Designing a minibinder against a HicB-like antitoxin

The target is a gammaproteobacterial protein containing a HicB-like antitoxin domain. Its binding site spans a helix, several strands and nearby loops.

Target sequence: MFDYPVTLETDADTNTVVAGFPDFPFCHSVGDDEDEALLSAVDALETALSFYVEERRPLPVPSPAAGRPTVRPSALECAKLGVYQAMTEQGVRKAELARRLGWHLPQVDRLLDLNHASRFDQIEAAARALGCTIEVRVASFAHGPGSRQIA

Starting binder, 74 residues: SSEEKVKEFAAELLKKLEDEDVDFEKLVEEAFREAERRFPKNRDYFAIFSALKFVRLTKPAKRYLIKDLEDILR

Modelled complex:
């Protein structure tokens, strides 16, 4: 699960809201209000996560929300990150995944490039090659107290 | 130590950012290239590389980079 907590702080001098990420000290977004800052935080989070994937580093484990709002990547990015995480956990390198799938290595490179809009059937095939399945849910947003998820 | 090298680099960059006439985007690009020349890309230096790369890509107000660098110096 890639739901990362967000801190929100009002900058009285500029009358803006700054979103920060406890799990990514360098990662910030700004908006005119909390909703705008949280919406912009999705892009900021995806950028921060891409640095870890590019360097082949383990993704930070999300801190507990502890009553803070959470932000997650887009569904497509979550699926791609899930494949990356499974590769990391299993010690499966790109060349081995390509061999399992009968792919050329550049196809795996694109799968792991968060800026590339990979086809979902390719993401699903990669997950299956790692012994994983992808569960997809389309649900209505909750409107009750304490329910805040962005992305 | 790697910590001392990162703090020295952060202090150098903070000094340059105090100049009101500085071209922020150009300064950040130059700082990233300088970091690439001076530091290996490993765990010890990931924080400074990530901060600079994030600013290069998202171009936030410079006060956020200043905050990040000040946090490194603490």
């Amino acid at each position: 699960m890639f739901d990362y907590p967000v801190t929100l702080e009002t900058d009285a001098d500029t009358n803006t809201v700054v979103a920060g990420f406890p799990d990514f000290p360098f990662c910030h977004s700004v908006g005119d209000d909390e909703d705008e800052a949280l919406l912009s935080a999705v892009d900021a989070l995806e950028t921060a996560l891409s640095f870890y994937v590019e360097e082949r580093r383990p993704l930070p484990v999300p801190s507990p929300a502890a009553g803070r709002p959470t932000v997650r990547p887009s569904a497509l990015e979550c699926a791609k990150l899930g494949v990356y995480q499974a590769m990391t956990e299993q010690g499966v390198r790109k060349a081995e995944l390509a061999r399992r799938l009968g792919w050329h290595l550049p196809q795996v490179d694109r799968l792991l490039d968060l800026n590339h809009a990979s086809r979902f059937d390719q993401i699903e095939a990669a997950a299956r090659a790692l012994g994983c399945t992808i569960e997809v849910r389309v649900a209505s947003f909750a409107h009750g107290p304490g329910s805040r998820q962005i992305a | 130590s790697s910590e001392e090298k990162v703090k020295e680099f952060a202090a150098e960059l903070l000094k340059k950012l105090e100049d009101e006439d500085v071209d922020f985007e150009k300064l950040v690009e130059e700082a990233f290239r300088e970091a690439e020349r001076r530091f290996p890309k490993n765990r010890d230096y990931f924080a400074i590389f990530s901060a600079l790369k994030f600013v290069r890509l998202t171009k936030p107000a410079k006060r956020y980079l200043i905050k990040d660098l000040e946090d490194i110096l603490r």

Every structure and binding outcome here is predicted by computation, not measured.

On the binder's third helix, Phe46, Ser50, Lys53, Phe54 and Leu57 gather around target Phe51. On its fourth, Arg63 and Tyr64 reach target Asp11 and Val18. Each design makes substitutions in the best binder so far, called the parent.

Would Phe46→Tyr, Ala51→Met and Leu57→Ile improve the starting binder? Phe46 and Leu57 rest on target Phe51, while Ala51 grazes target Phe26. No, a large setback is predicted, with no reliable placement on the target. Added bulk may crowd the interface, but no single substitution can be blamed.

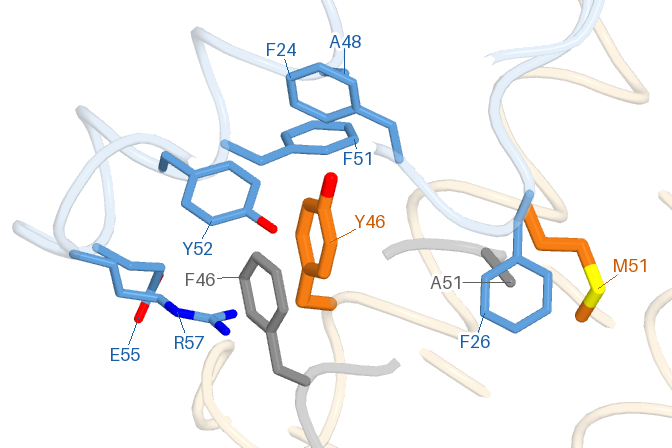
Phe46→Tyr and Ala51→Met near target Phe26 and Phe51, with old side chains gray, new ones orange and target residues blue. These views use one predicted model apiece and draw its polar contacts as dashes; the description keeps to bonds found in a majority of the models.

How is binding affected by Ala10→Val, Ala51→Thr and Lys67→Arg, where only Ala51 brushes the target? Positively, in the model, and this design becomes the parent. Arg67 forms a salt bridge with target Glu9, and binder Asp68 settles against target His28. Val10 makes no steady contact and Thr51 only grazes target Phe26, so the new charge pair is a plausible, though unproven, cause.

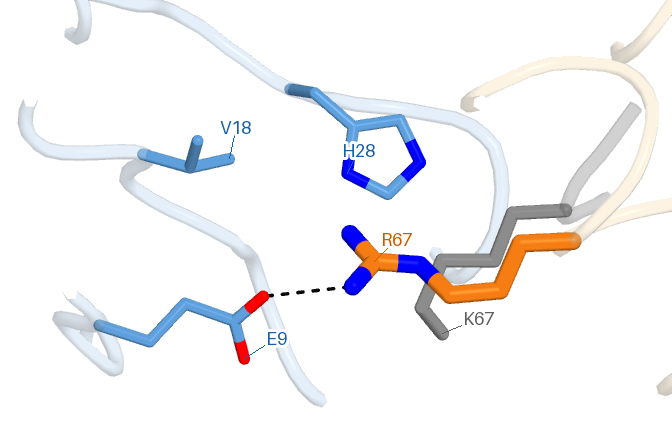
Lys67→Arg near target Glu9, Val18 and His28.

Might Arg63→Lys and Arg67→His, replacing the partners of target Asp11 and Glu9, weaken binding? No, similar binding is expected, and the parent stays. His67 loses contact, but Lys63 pairs with target Asp11 and Asp13, perhaps compensating.

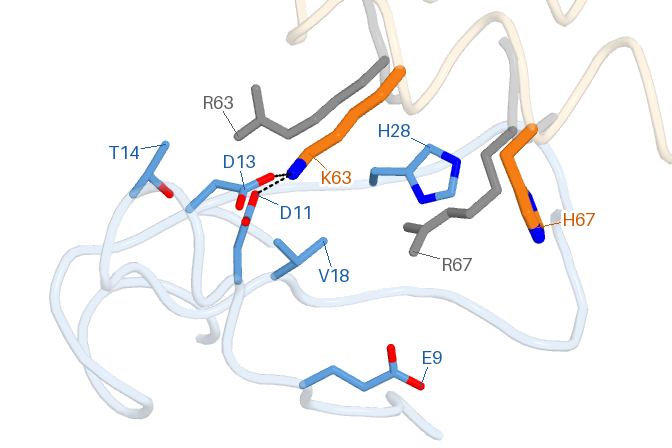
Arg63→Lys and Arg67→His near target Glu9, Asp11 and Asp13.

Binder Phe46 lies against target Phe51, Tyr52, Glu55 and Arg57, and binder Phe54 nestles among target Phe26, Cys27, His28, Ala44, Thr47 and Phe51. Do Phe46→Leu and Phe54→Tyr damage binding? They do; predicted binding suffers greatly, and no convincing complex forms. Leucine offers less surface, and tyrosine's hydroxyl may be hard to bury.

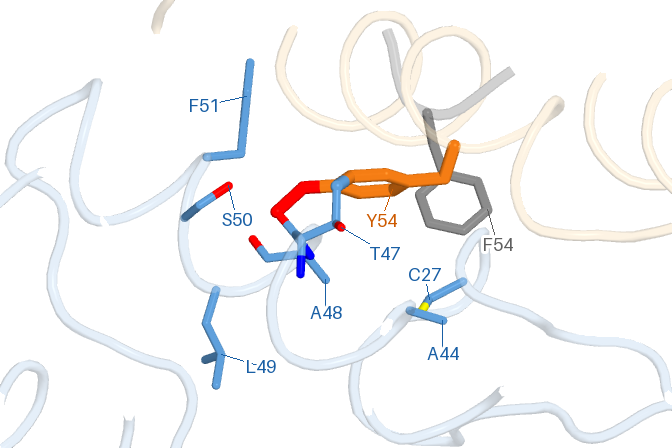
Phe54→Tyr near target Cys27, Ala44, Thr47 and Phe51.

Suppose Leu57→Met and Arg67→Tyr replace the residues meeting target Phe51 and Glu9. Is the binder poorer? Yes, much poorer by prediction, and its position is uncertain. Tyrosine cannot keep the salt bridge, but the design with His67 survives that loss, so the cause is unclear.

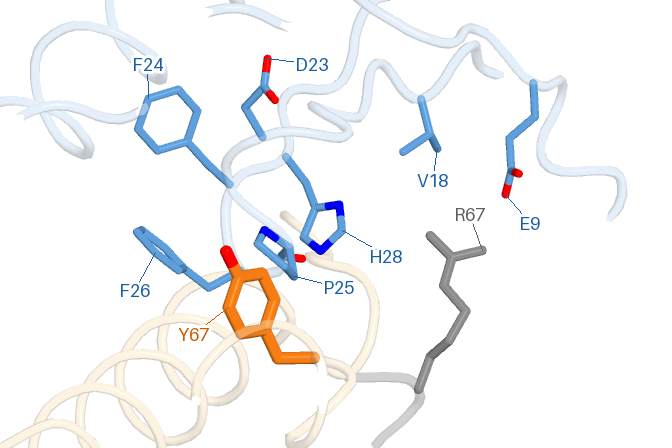
Arg67→Tyr overlaid on the parent's pose, near target Glu9 and His28.

Do Phe46→Ile, Phe54→Pro and Arg63→Ala, replacing rings on target Phe51 and a bridge to target Asp11, tighten or loosen the modelled complex? They loosen it greatly, leaving no dependable arrangement. Besides removing aromatic packing, proline probably disrupts the third helix.

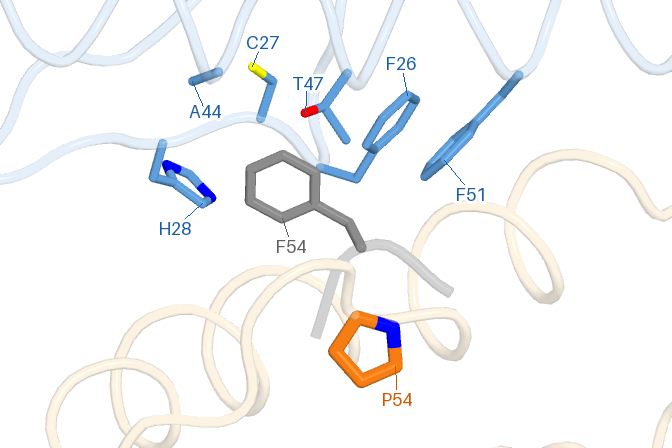
Phe54→Pro overlaid on the parent's pose, near target Phe26 and Phe51.

Would Phe46→Thr, Thr51→Tyr and Tyr64→Glu improve on the parent? The old residues touch target Phe51, Phe26 and Val18 respectively, and Tyr64 also hydrogen-bonds to target Asp11. No, a large setback is predicted, without a clear docking position. Threonine may cover too little surface, and glutamate may repel target Asp11.

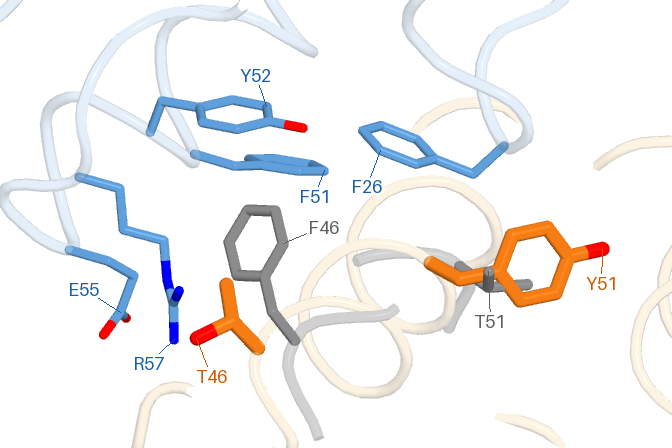
Phe46→Thr and Thr51→Tyr overlaid on the parent's pose, near target Phe26 and Phe51.

Binder Arg43 sits near the like-charged target Arg57, Thr51 grazes target Phe26, and Arg74 has no steady partner. How do Arg43→Pro, Thr51→Ile and Arg74→Lys affect predicted binding? Hardly at all, so the parent stays. Pro43 and Ile51 only brush the target, and removing the repulsion seems insufficient here.

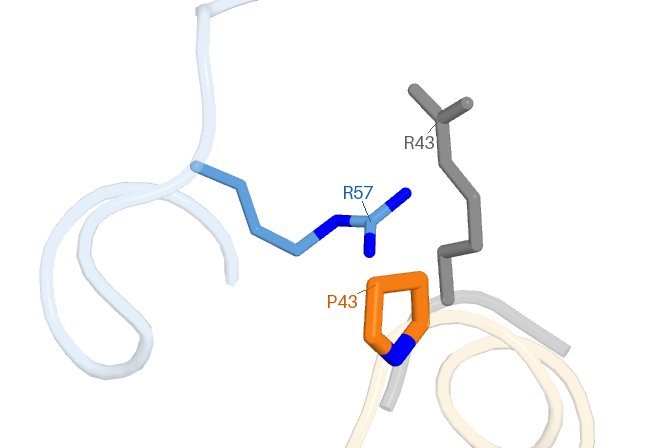
Arg43→Pro near target Arg57.

Might Thr51→Phe, Arg63→Tyr and Tyr64→His, at positions facing target Phe26, Asp11 and Val18, weaken binding? Yes, far poorer binding is expected. The new phenylalanine meets target Phe26 and His64 keeps the hydrogen bond to target Asp11, but Tyr63 merely leans on that aspartate. Losing the salt bridge, the packing on target Val18 and binder Asp68's hydrogen bond to target His28 may outweigh the gain.

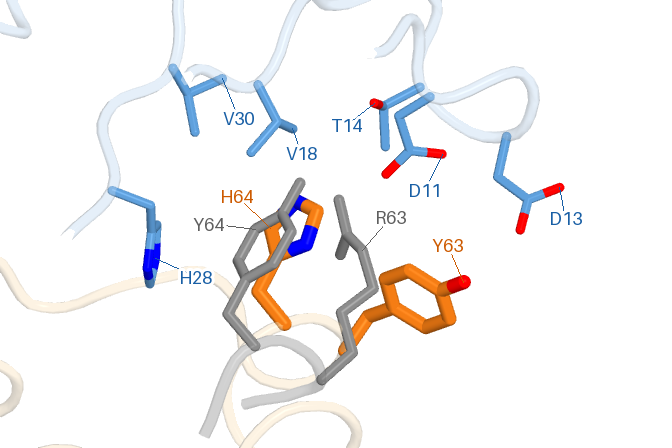
Tyr64→His and Arg63→Tyr near target Asp11, Val18 and His28.

Binder Asn42 has no steady partner, while Leu57 rests on target Phe51. Do Asn42→Gln and Leu57→Tyr damage binding? They do; predicted binding falls sharply, and the binder finds no trustworthy placement. Tyrosine may be too bulky for leucine's place.

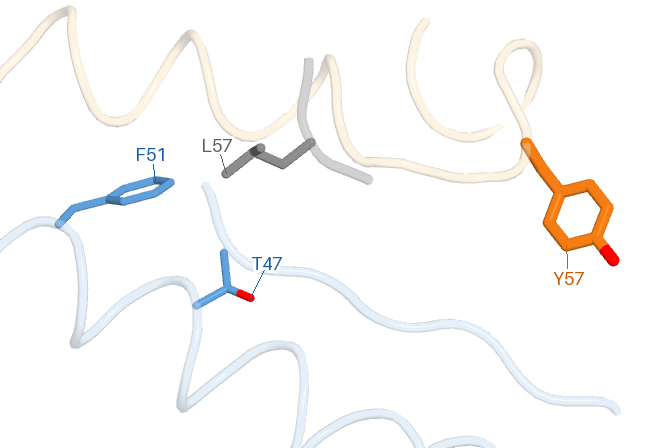
Leu57→Tyr overlaid on the parent's pose, near target Thr47 and Phe51.

Suppose Phe32→Leu, Phe49→Tyr and Thr51→Ala are present, where only Thr51 grazes the target. Is the binder poorer? Yes, a much poorer one is predicted. The new residues add no contacts, and binder Asp68 stops packing against target His28. The contacts hardly explain so large a drop; the binder's own fold may be disturbed.

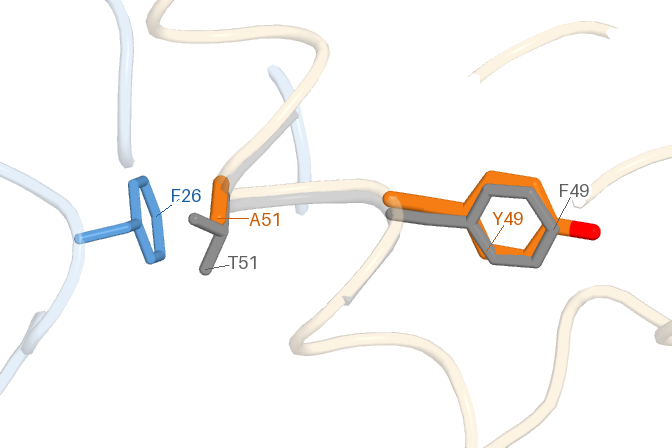
Thr51→Ala and Phe49→Tyr, shown with target Phe26.

Binder Arg43 lies near target Arg57, and Ala47 makes no steady contact. Do Arg43→Asp and Ala47→Arg tighten or loosen the modelled complex? They tighten it, and both pass into the new parent. Asp43 forms a salt bridge with target Arg57, while Arg47 reaches target Pro25. Turning repulsion into attraction probably helps, though the added packing may share the credit.

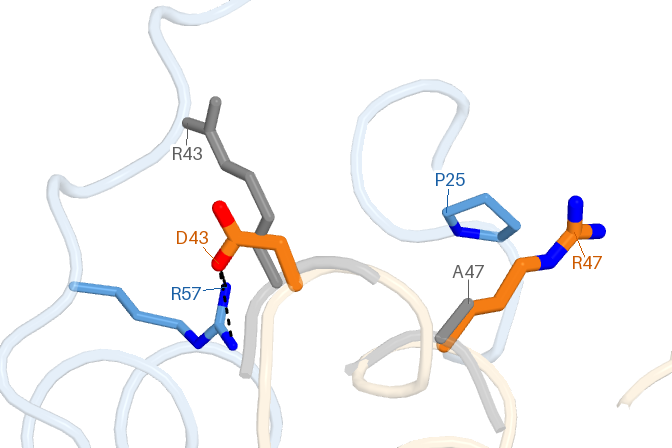
Arg43→Asp and Ala47→Arg near target Pro25 and Arg57.

Would Thr51→Ile and Asp68→Ile improve on this parent, where Thr51 brushes target Phe26 and Asp68 hydrogen-bonds to target His28? No, the predicted change is lateral and is not kept. Both isoleucines meet target Phe26, and binder Pro60 and Tyr64 settle on target His28. New packing apparently balances the lost hydrogen bond.

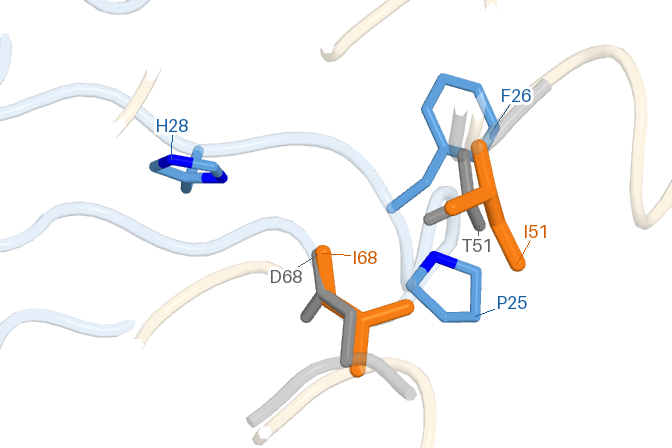
Asp68→Ile and Thr51→Ile near target Pro25, Phe26 and His28.

How is binding affected by Arg63→Ile and Tyr64→Leu? Both old residues bond to target Asp11, and Tyr64 covers target Val18 and Val30. Predicted binding barely moves, and the parent stays. Ile63 loses contact, while Leu64 rests on target Val18 and His28, suggesting that the polar contacts are dispensable when such packing remains.

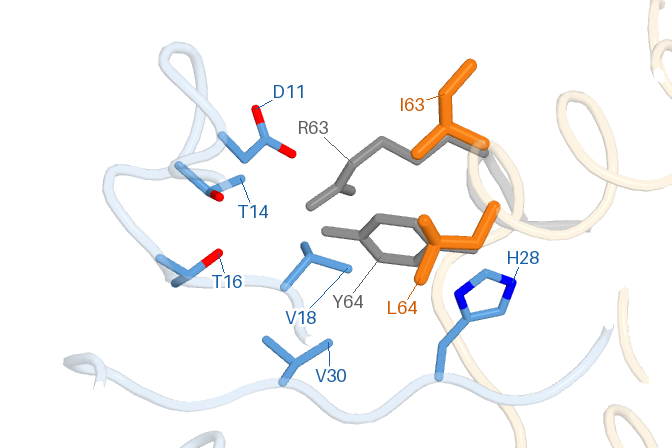
Tyr64→Leu and Arg63→Ile near target Asp11, Val18 and His28.

Might Phe54→Thr, Arg63→Gly and Arg67→Tyr, replacing the ring beside target Phe26 and the bridges to target Asp11 and Glu9, weaken binding? Yes, far poorer binding is expected, with no credible complex. Threonine probably leaves the pocket underfilled, and neither glycine nor tyrosine supplies a positive charge.

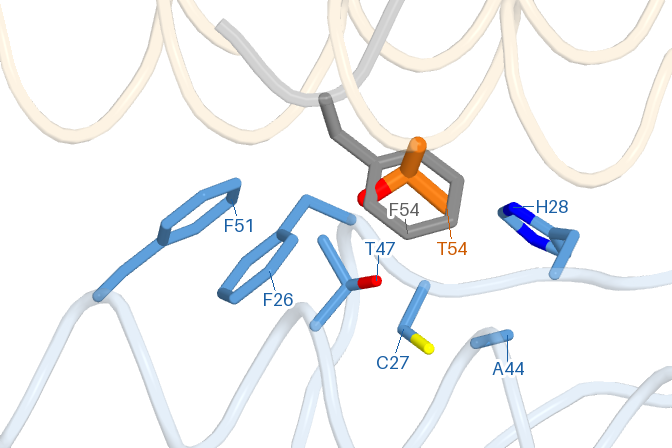
Phe54→Thr near target Phe26, His28 and Phe51.

Do Leu57→Phe and Asp68→Phe, at residues touching target Phe51 and His28, damage binding? They do; predicted binding suffers badly. Yet Phe57 still meets target Phe51, and Phe68 spreads over target Pro25, Phe26 and His28. Asp68's hydrogen bond is gone, but the design with Ile68 tolerates that, so an awkward fit of the rings seems likelier.

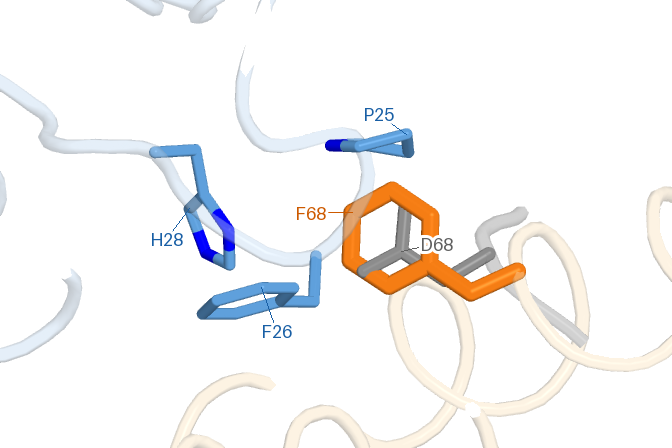
Asp68→Phe near target Pro25, Phe26 and His28.

Suppose Asp43→Pro, Ser50→Leu and Arg63→Phe are present. Asp43 and Arg63 pair with target Arg57 and Asp11, and Ser50 sits against target Phe26 and Phe51. Is the binder poorer? Yes, by prediction. Both salt bridges vanish, and although Leu50 also reaches target Tyr52, binder Phe46 loses contact with target Phe51, perhaps through crowding.

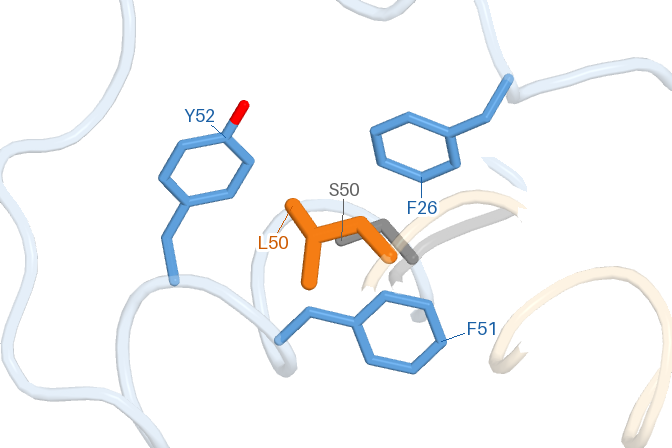
Ser50→Leu near target Phe26, Phe51 and Tyr52.

Do Ser50→Ile and Arg63→Tyr, again replacing contacts with target Phe26, Phe51 and Asp11, tighten or loosen the modelled complex? They loosen it. Ile50 keeps serine's neighbours and Tyr63 loses contact, while binder Phe46 again leaves target Phe51. Since an earlier design tolerates losing Arg63's charge, bulk at position 50 is the stronger suspect.

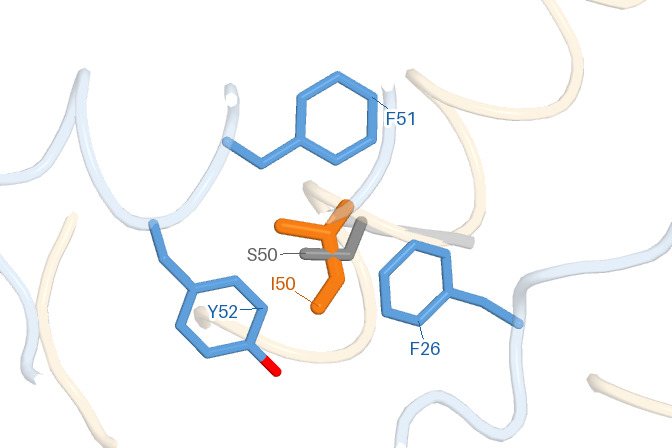
Ser50→Ile near target Phe26, Phe51 and Tyr52.

Binder Asn42 has a backbone hydrogen bond with target Arg57, while Arg47 and Leu57 touch target Pro25 and Phe51. Would Asn42→Lys, Arg47→Lys and Leu57→Arg improve on the parent? No, a setback is predicted. The new arginine keeps the packing and pairs with target Glu54, but neither lysine holds a contact. Binder Asp43 trades its salt bridge with target Arg57 for a backbone hydrogen bond and approaches the like-charged target Glu55, which may offset the gain.

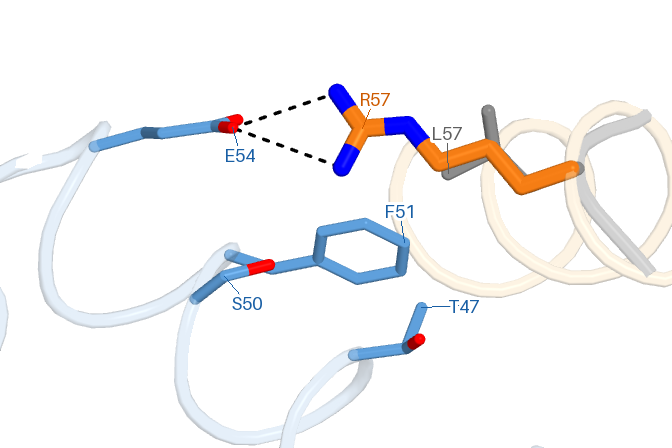
Leu57→Arg near target Phe51 and Glu54.

The best design carries Ala10→Val, Arg43→Asp, Ala47→Arg, Ala51→Thr and Lys67→Arg. Its interface is confidently modelled, and it is predicted to bind far better than the starting binder.

Final sequence: SSEEKVKEFVAELLKKLEDEDVDFEKLVEEAFREAERRFPKNDDYFRIFSTLKFVRLTKPAKRYLIRDLEDILR

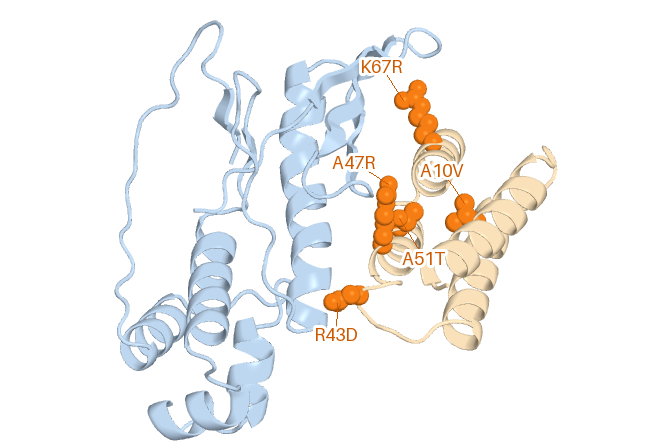
The final complex, with the target pale blue, the binder pale orange and the substituted side chains as orange spheres.

The predictions favor a binder whose Phe46, Phe54 and Leu57 surround target Phe51, with a small Ser50 between them and a modest threonine or isoleucine at position 51. Around that core, they favor complementary charges: binder Asp43, Lys53 and Arg67 face target Arg57, Glu54 and Glu9. Binder Arg47 adds packing on target Pro25. Positions 63, 64 and 68 accept either their polar contacts or suitable aliphatic replacements.

Because the substitutions come in groups, the cautions are inferences. The predictions discourage replacing the binder's core phenylalanines or Leu57, enlarging position 50, putting large side chains at 51, and disturbing Phe32 and Phe49, which may support its fold.